# Reading a minibinder interface on a barstar domain protein

The surface this binder covers is mostly loops: an acidic stretch beside an exposed tyrosine, and a run rich in glycine and serine, with a few helix and strand residues nearby. It belongs to a barstar (barnase inhibitor) domain-containing protein from Pseudomonadota.

Target sequence: MRFLSHRSTAPSPDSPFRTAFRGRFTNLLTWQRLDDFWQVLRTHAGDGWYIYAIGLDVPAAPRGAEDVTRFIDAVDVLLRAEHDEDYCGIVYVDDPGNPGFIKIFDPAHLGVSCGFSNNPPMPGWILTRQPPEPVQDNRTLPQNRRRWWQSLWT

Starting minibinder, 68 residues: SLAASMFKNFMKEKEKNLKADKHVEWFESQKDPKKAVLEAIDAEGDETLMLNLLRFIKSAKKLYKKLQ

Modelled complex:
């Protein structure tokens, strides 16, 4: 049950979300770089950010600035508490000076095997100005992360 | 850290023992091997490699604590 194309060999273009997701990112390797970036992101909090928790439904609408700021405050606490290292390295931004797409990796769920994989781990959260699309992830969101997420919006 | 480059090469290219030997020599020459590996991988811009290194470091720390 497969569609065969006889047209151009040119690949189909990705959506804006998928293009941004596969783009190049700046790694915020130090906690100071993360602090500096949060200051930049707060000035952009009203720009229409979708906040997508991987493993839950794709957000249908962007969040307002108050929700974005609340998420920043909460996720910063979570990352520092659970990524107990002298470096960050788990936050990736398309352009730290003018952000449009942010991947935040959950320090408790960076992967499950003791070997290296060519498949990238999935982020725990994405902030993006592009309408997001489902990302392929077979894991179920752990109950503690679901409760943490729910507490932000209620 | 045990240097994700050494482990990555070992797991992906385990028939290429010469490559692993060069990474061990590089690692052992560093004053602060964890910092040197993190910075080197960051300079490559390989997100997957960096995240695999961070996952490895966390796993190694858990194992070390368990062996205490």

However plausible they look, the structures and binding effects described here are computed predictions, not measurements. Each candidate makes substitutions in the template, meaning the best binder so far, and is compared with it.

## The glycine-rich loop and the neighbouring surface

Problem: What does R55D, a charge reversal in the binder's third helix, do?

Solution: It is predicted to stabilize the complex greatly. Arginine hydrogen-bonds to the backbone of target S113 and G115, whereas aspartate engages the backbone all the way from G111 to G115, plus the S113 side chain. A short carboxylate probably suits the loop's backbone NH groups. This candidate becomes the template.

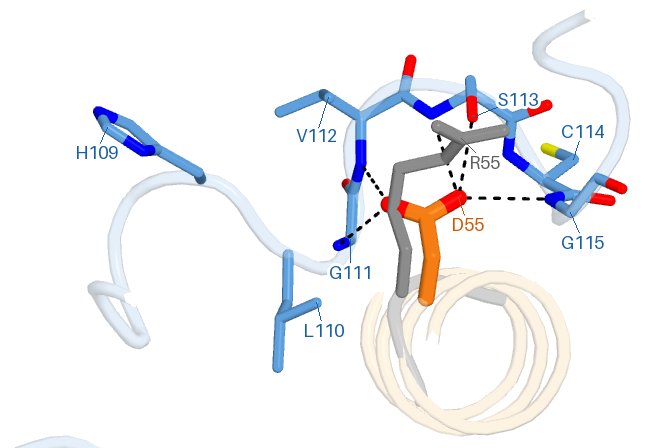
R55D beside target H109 to G115, with the old side chain gray, the new one orange and target residues blue. Dashes in these pictures mark polar contacts in a single prediction; the text follows the consensus of the predictions, so the two can differ.

Problem: How does the neighbouring substitution L54Q fare?

Solution: The modelled interface deteriorates. Glutamine adds a hydrogen bond to the backbone of target G89 but gives up leucine's contact with target L110, and binder D55 loses part of its network. The new bond apparently cannot repay those losses, and leucine stays.

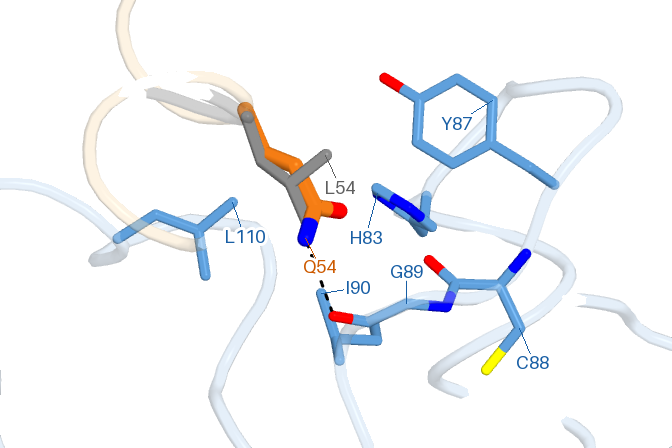
L54Q with target Y87, G89 and L110.

## The exposed tyrosine and the proline patch

Problem: What follows from L38Y/T48Q, in the second and third helices?

Solution: The pair is predicted to stabilize the complex and is carried forward. Tyrosine, like leucine, lies against target L29 and Y87. Glutamine keeps threonine's contact with target P120 and reaches further, bonding to the backbone of S117 and N118. Either substitution could be responsible.

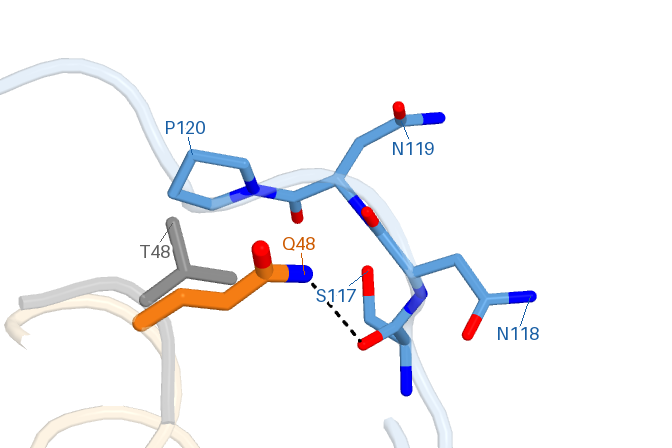
T48Q beside target S117 to P120.

Problem: Suppose a reversion accompanies a change of branching in the third helix, Y38L/L51I. What happens?

Solution: The modelled interface deteriorates, so the template stands. Isoleucine touches target Y92 and P121 as well as leucine's partner F105, but binder position 38 loses target L29. This candidate alone cannot apportion the blame.

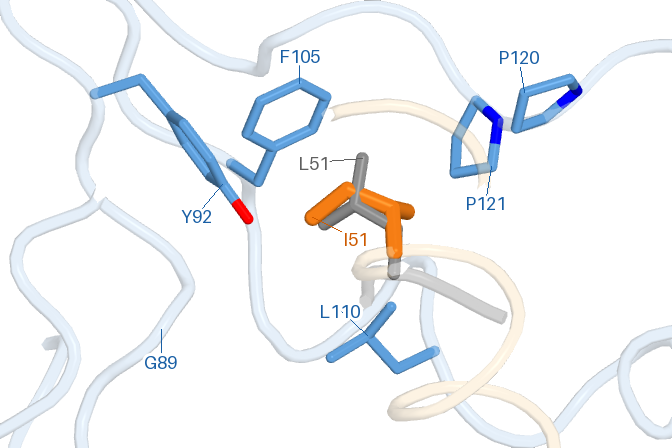
L51I among target Y92, F105 and P121.

Problem: And Y38L by itself?

Solution: It is predicted to destabilize the complex, so Y38 earns its place independently of Q48. Both side chains meet target L29 and Y87, but the broader aromatic ring may cover them better.

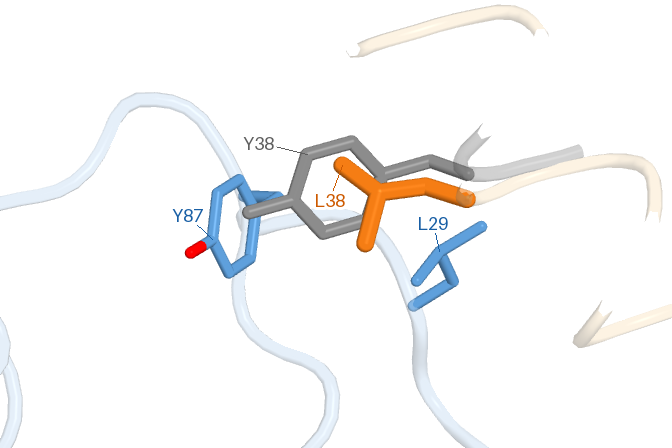
Y38L with target L29 and Y87.

## Along the third helix

Problem: What if a negative charge moves one helical turn, through L51E/D55N?

Solution: The modelled interface deteriorates sharply, and the binder cannot be placed reliably. In the template, L51 meets target F105 and D55 holds the glycine-rich loop. A charge beside that ring, or its removal from the loop, could each be costly.

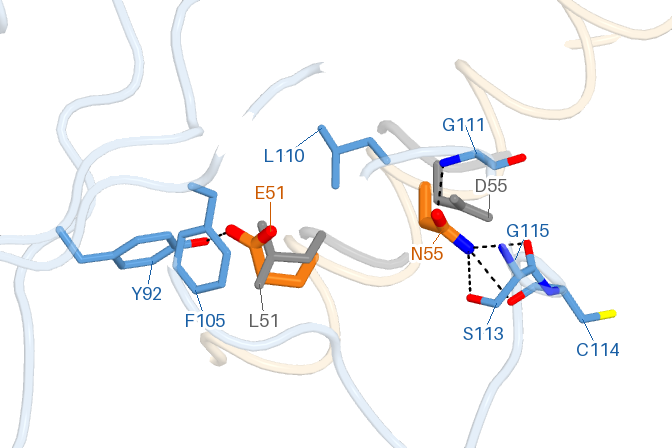
L51E/D55N with target Y92, F105, G111 and S113.

Problem: How does the complex respond to L54G?

Solution: Strong destabilization is predicted, with no trustworthy bound structure. Glycine has no side chain to replace leucine's packing against target H83 and G89, and it may also loosen the helix.

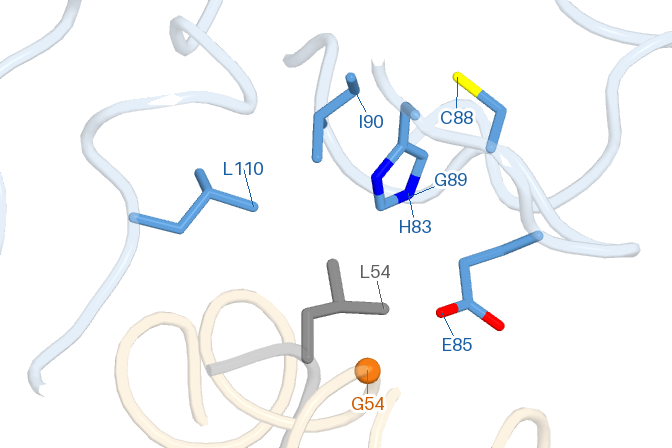
L54G near target H83, G89 and L110.

Problem: What comes of adjacent leucines, D55L/F56L?

Solution: They are predicted to destabilize the complex severely. L55 rests against target L110, G111 and F116, but its side chain cannot make aspartate's hydrogen bonds. L56 loses phenylalanine's contact with target C114. Both losses may matter.

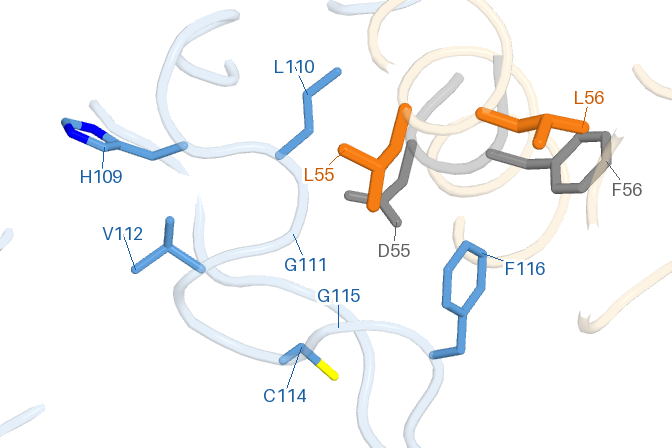
D55L/F56L beside target L110, G111, C114 and F116.

Problem: Where does D55E/K61M rank?

Solution: The modelled interface deteriorates greatly, leaving the binder's placement uncertain. Glutamate keeps the charge but may be too long for the loop, while methionine cannot form lysine's salt bridge to target E85. The template is unchanged.

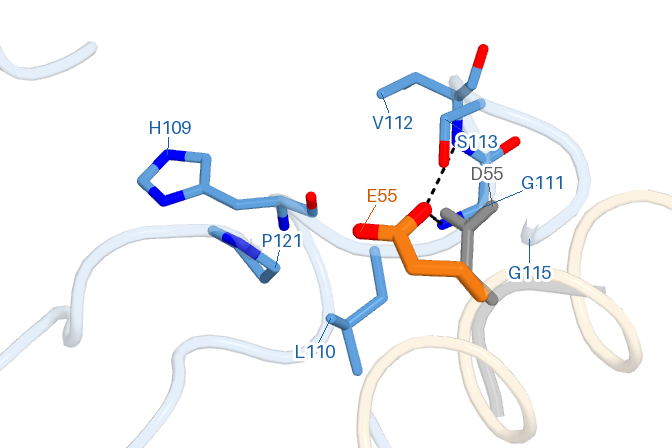
D55E near target L110, G111, S113 and G115.

## The second helix and the acidic stretch

Problem: What is the effect of K35V in the second helix?

Solution: It is predicted to destabilize the complex substantially. Lysine only grazes target Y87, whereas valine packs against it, so the contacts do not explain the result. Valine's low helix propensity is one possible cause.

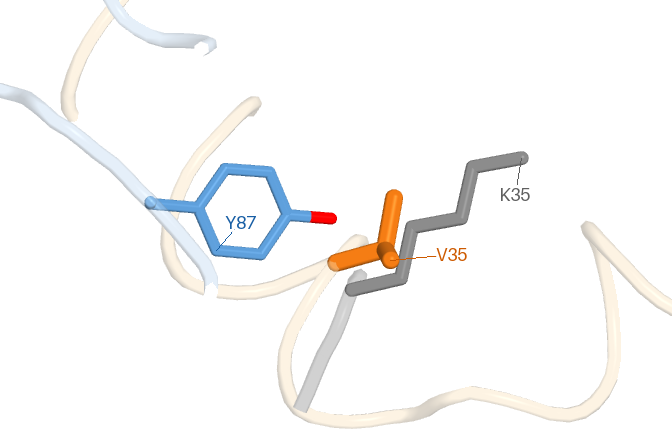
K35V beside target Y87.

Problem: What about D21G/D32E, in a binder loop and the second helix respectively?

Solution: The modelled interface improves greatly, and both substitutions enter the template. Neither position touches the target consistently, before or after. Elsewhere, binder M11 gains contact with target F116, binder K35 with target Y87, and binder K34 forms a salt bridge to target E85, while some third-helix packing is lost. An indirect adjustment of the helices is plausible, though neither substitution can be credited alone.

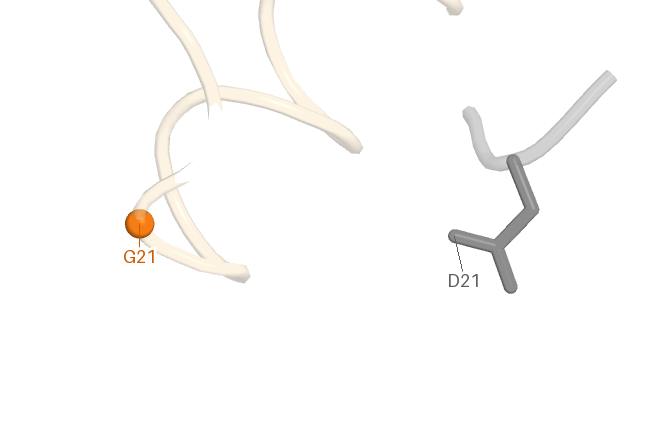
D21G with the old binder laid onto the new pose, and no target residue near enough to draw.

Problem: How do rings in the second and third helices, K34H/L54Y, perform?

Solution: This pair is predicted to destabilize the complex strongly. Where leucine meets target G89 and L110, tyrosine spreads over H83, E85 and Y87 to I90, adding backbone hydrogen bonds. However, histidine loses lysine's salt bridges to target E85 and D86, and binder Y38 loses target L29 and E85. A larger footprint at one position may come at its neighbours' expense.

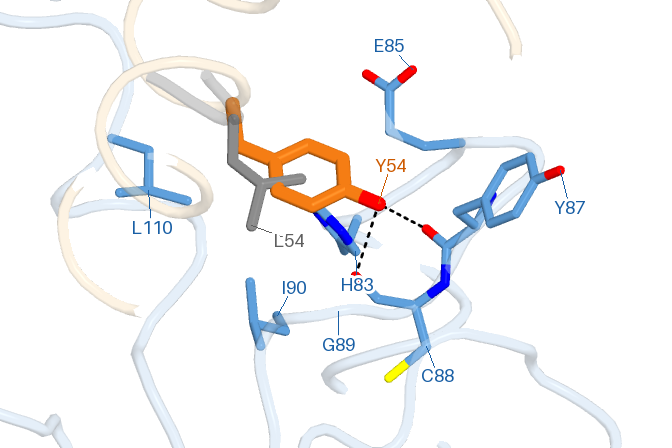
L54Y among target H83, E85 and Y87 to I90.

## The strands and the flanking loops

Problem: What does E47Y/N52T do, early in the third helix?

Solution: The modelled interface deteriorates markedly. Tyrosine keeps target Y92 and adds F25, but replaces the salt bridge to target K103 with a hydrogen bond. Threonine retains target G115 but lacks asparagine's bond to the S117 backbone. Binder K34 also loses its salt bridges, so lost polar contacts may outweigh the added packing.

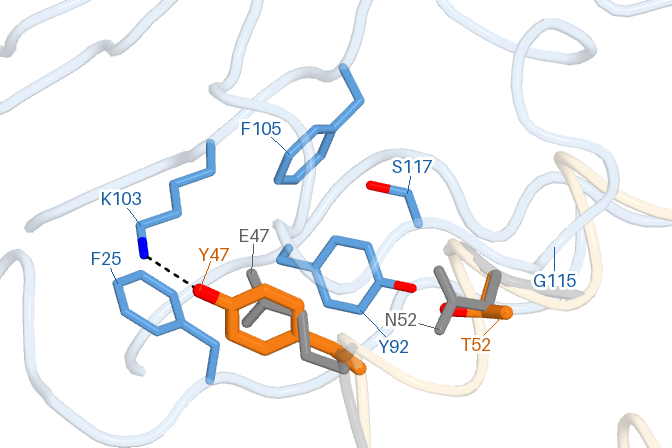
E47Y/N52T with target F25, Y92, K103, G115 and S117.

Problem: What should we expect from E47V/D55S in the same helix?

Solution: The modelled interface holds about level, and the template stays. Valine trades the salt bridge to target K103 for packing against F105. Serine keeps only target L110 and a bond to the G111 backbone. A small polar residue may be tolerable here, or valine may compensate for it.

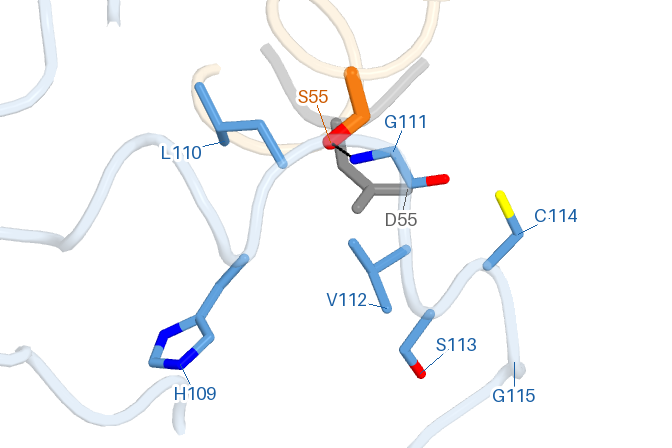
D55S beside target H109 to G115.

Problem: How does D55L/K62L, two helical turns apart, compare?

Solution: It is predicted to destabilize the complex. L55 touches target L110 and G111 without aspartate's hydrogen bonds, and L62 loses lysine's bond to the G111 backbone. Both changes probably deprive the loop of polar partners.

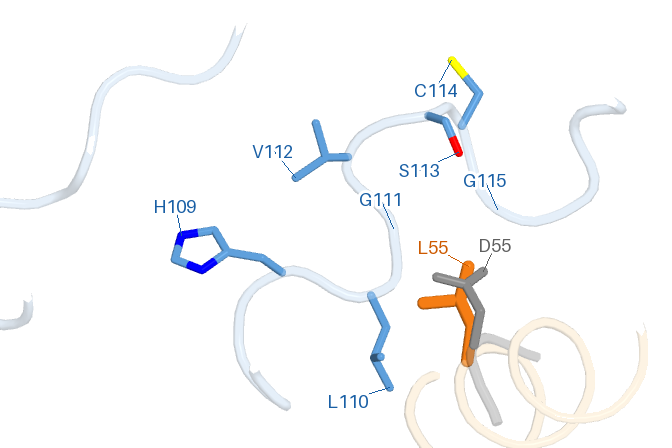
D55L against target H109 to G115.

Problem: What happens with Y38F, which removes a hydroxyl from the second helix?

Solution: The modelled interface deteriorates. Phenylalanine preserves packing against target L29, E85 and Y87, but lacks the hydrogen bond to E85 that tyrosine makes in this template. Binder K65 also loses its salt bridge to target D84. The hydroxyl thus appears to contribute.

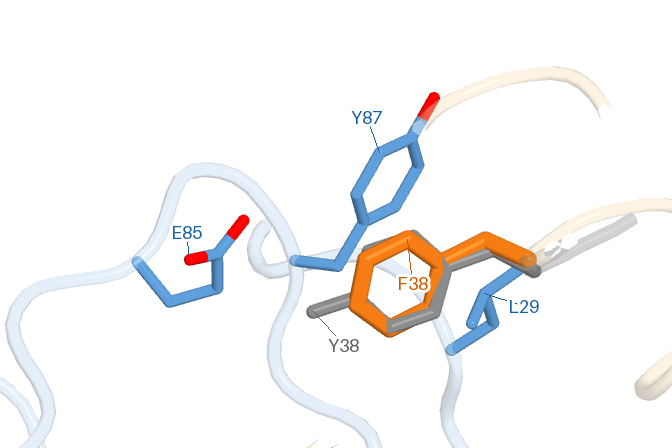
Y38F with target L29, E85 and Y87.

Problem: What results from K34R/D55V, spanning the second and third helices?

Solution: Together they are predicted to destabilize the complex. Arginine keeps the salt bridge to target E85 but not to D86. Valine touches target L110 and S113 but offers no side-chain hydrogen bonds. Either loss could account for the decline.

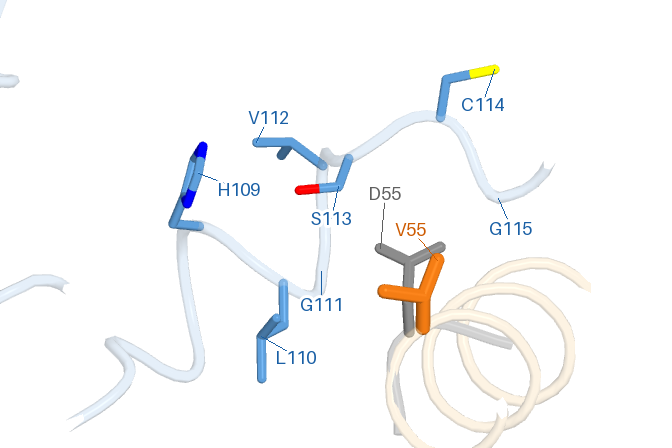
D55V alongside target H109 to G115.

## The whole interface

The best design overall carries D21G/D32E/L38Y/T48Q/R55D, and its confidently modelled interface improves greatly on the start.

Final sequence: SLAASMFKNFMKEKEKNLKAGKHVEWFESQKEPKKAVYEAIDAEGDEQLMLNLLDFIKSAKKLYKKLQ

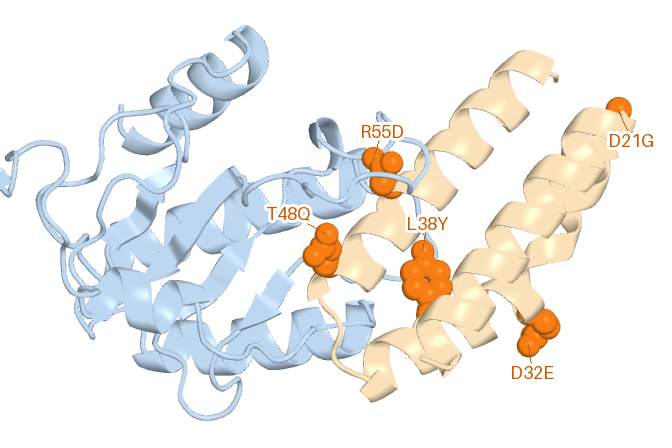
The final complex, with the target pale blue, the binder pale orange and side chains that differ from the start as orange spheres.

The predictions favor a short hydrogen-bonding side chain at binder position 55, facing the backbone of target G111 to G115. Aspartate has the clearest support, while serine is tolerated alongside E47V. They also favor leucine at binder position 54, against target G89 and L110, and tyrosine at position 38, with its ring on target L29 and Y87 and its hydroxyl on E85.

Around these, the favored design sets binder lysines 34, 61 and 65 against target D84 to D86, and pairs binder D42 and E47 with target R33 and K103. Binder L51 and F56 cover target F105 and C114, while binder N52 bonds to the backbone of target S117. These roles rest on modelled contacts or combined substitutions. Binder G21 and E32 are favored as a pair, despite making no steady contact.

The predictions argue against glycine or glutamine at binder position 54, valine at 35, leucine or phenylalanine at 38, and arginine at 55. Leucine, valine, asparagine and glutamate at 55 also look best avoided, although each appears only alongside another substitution.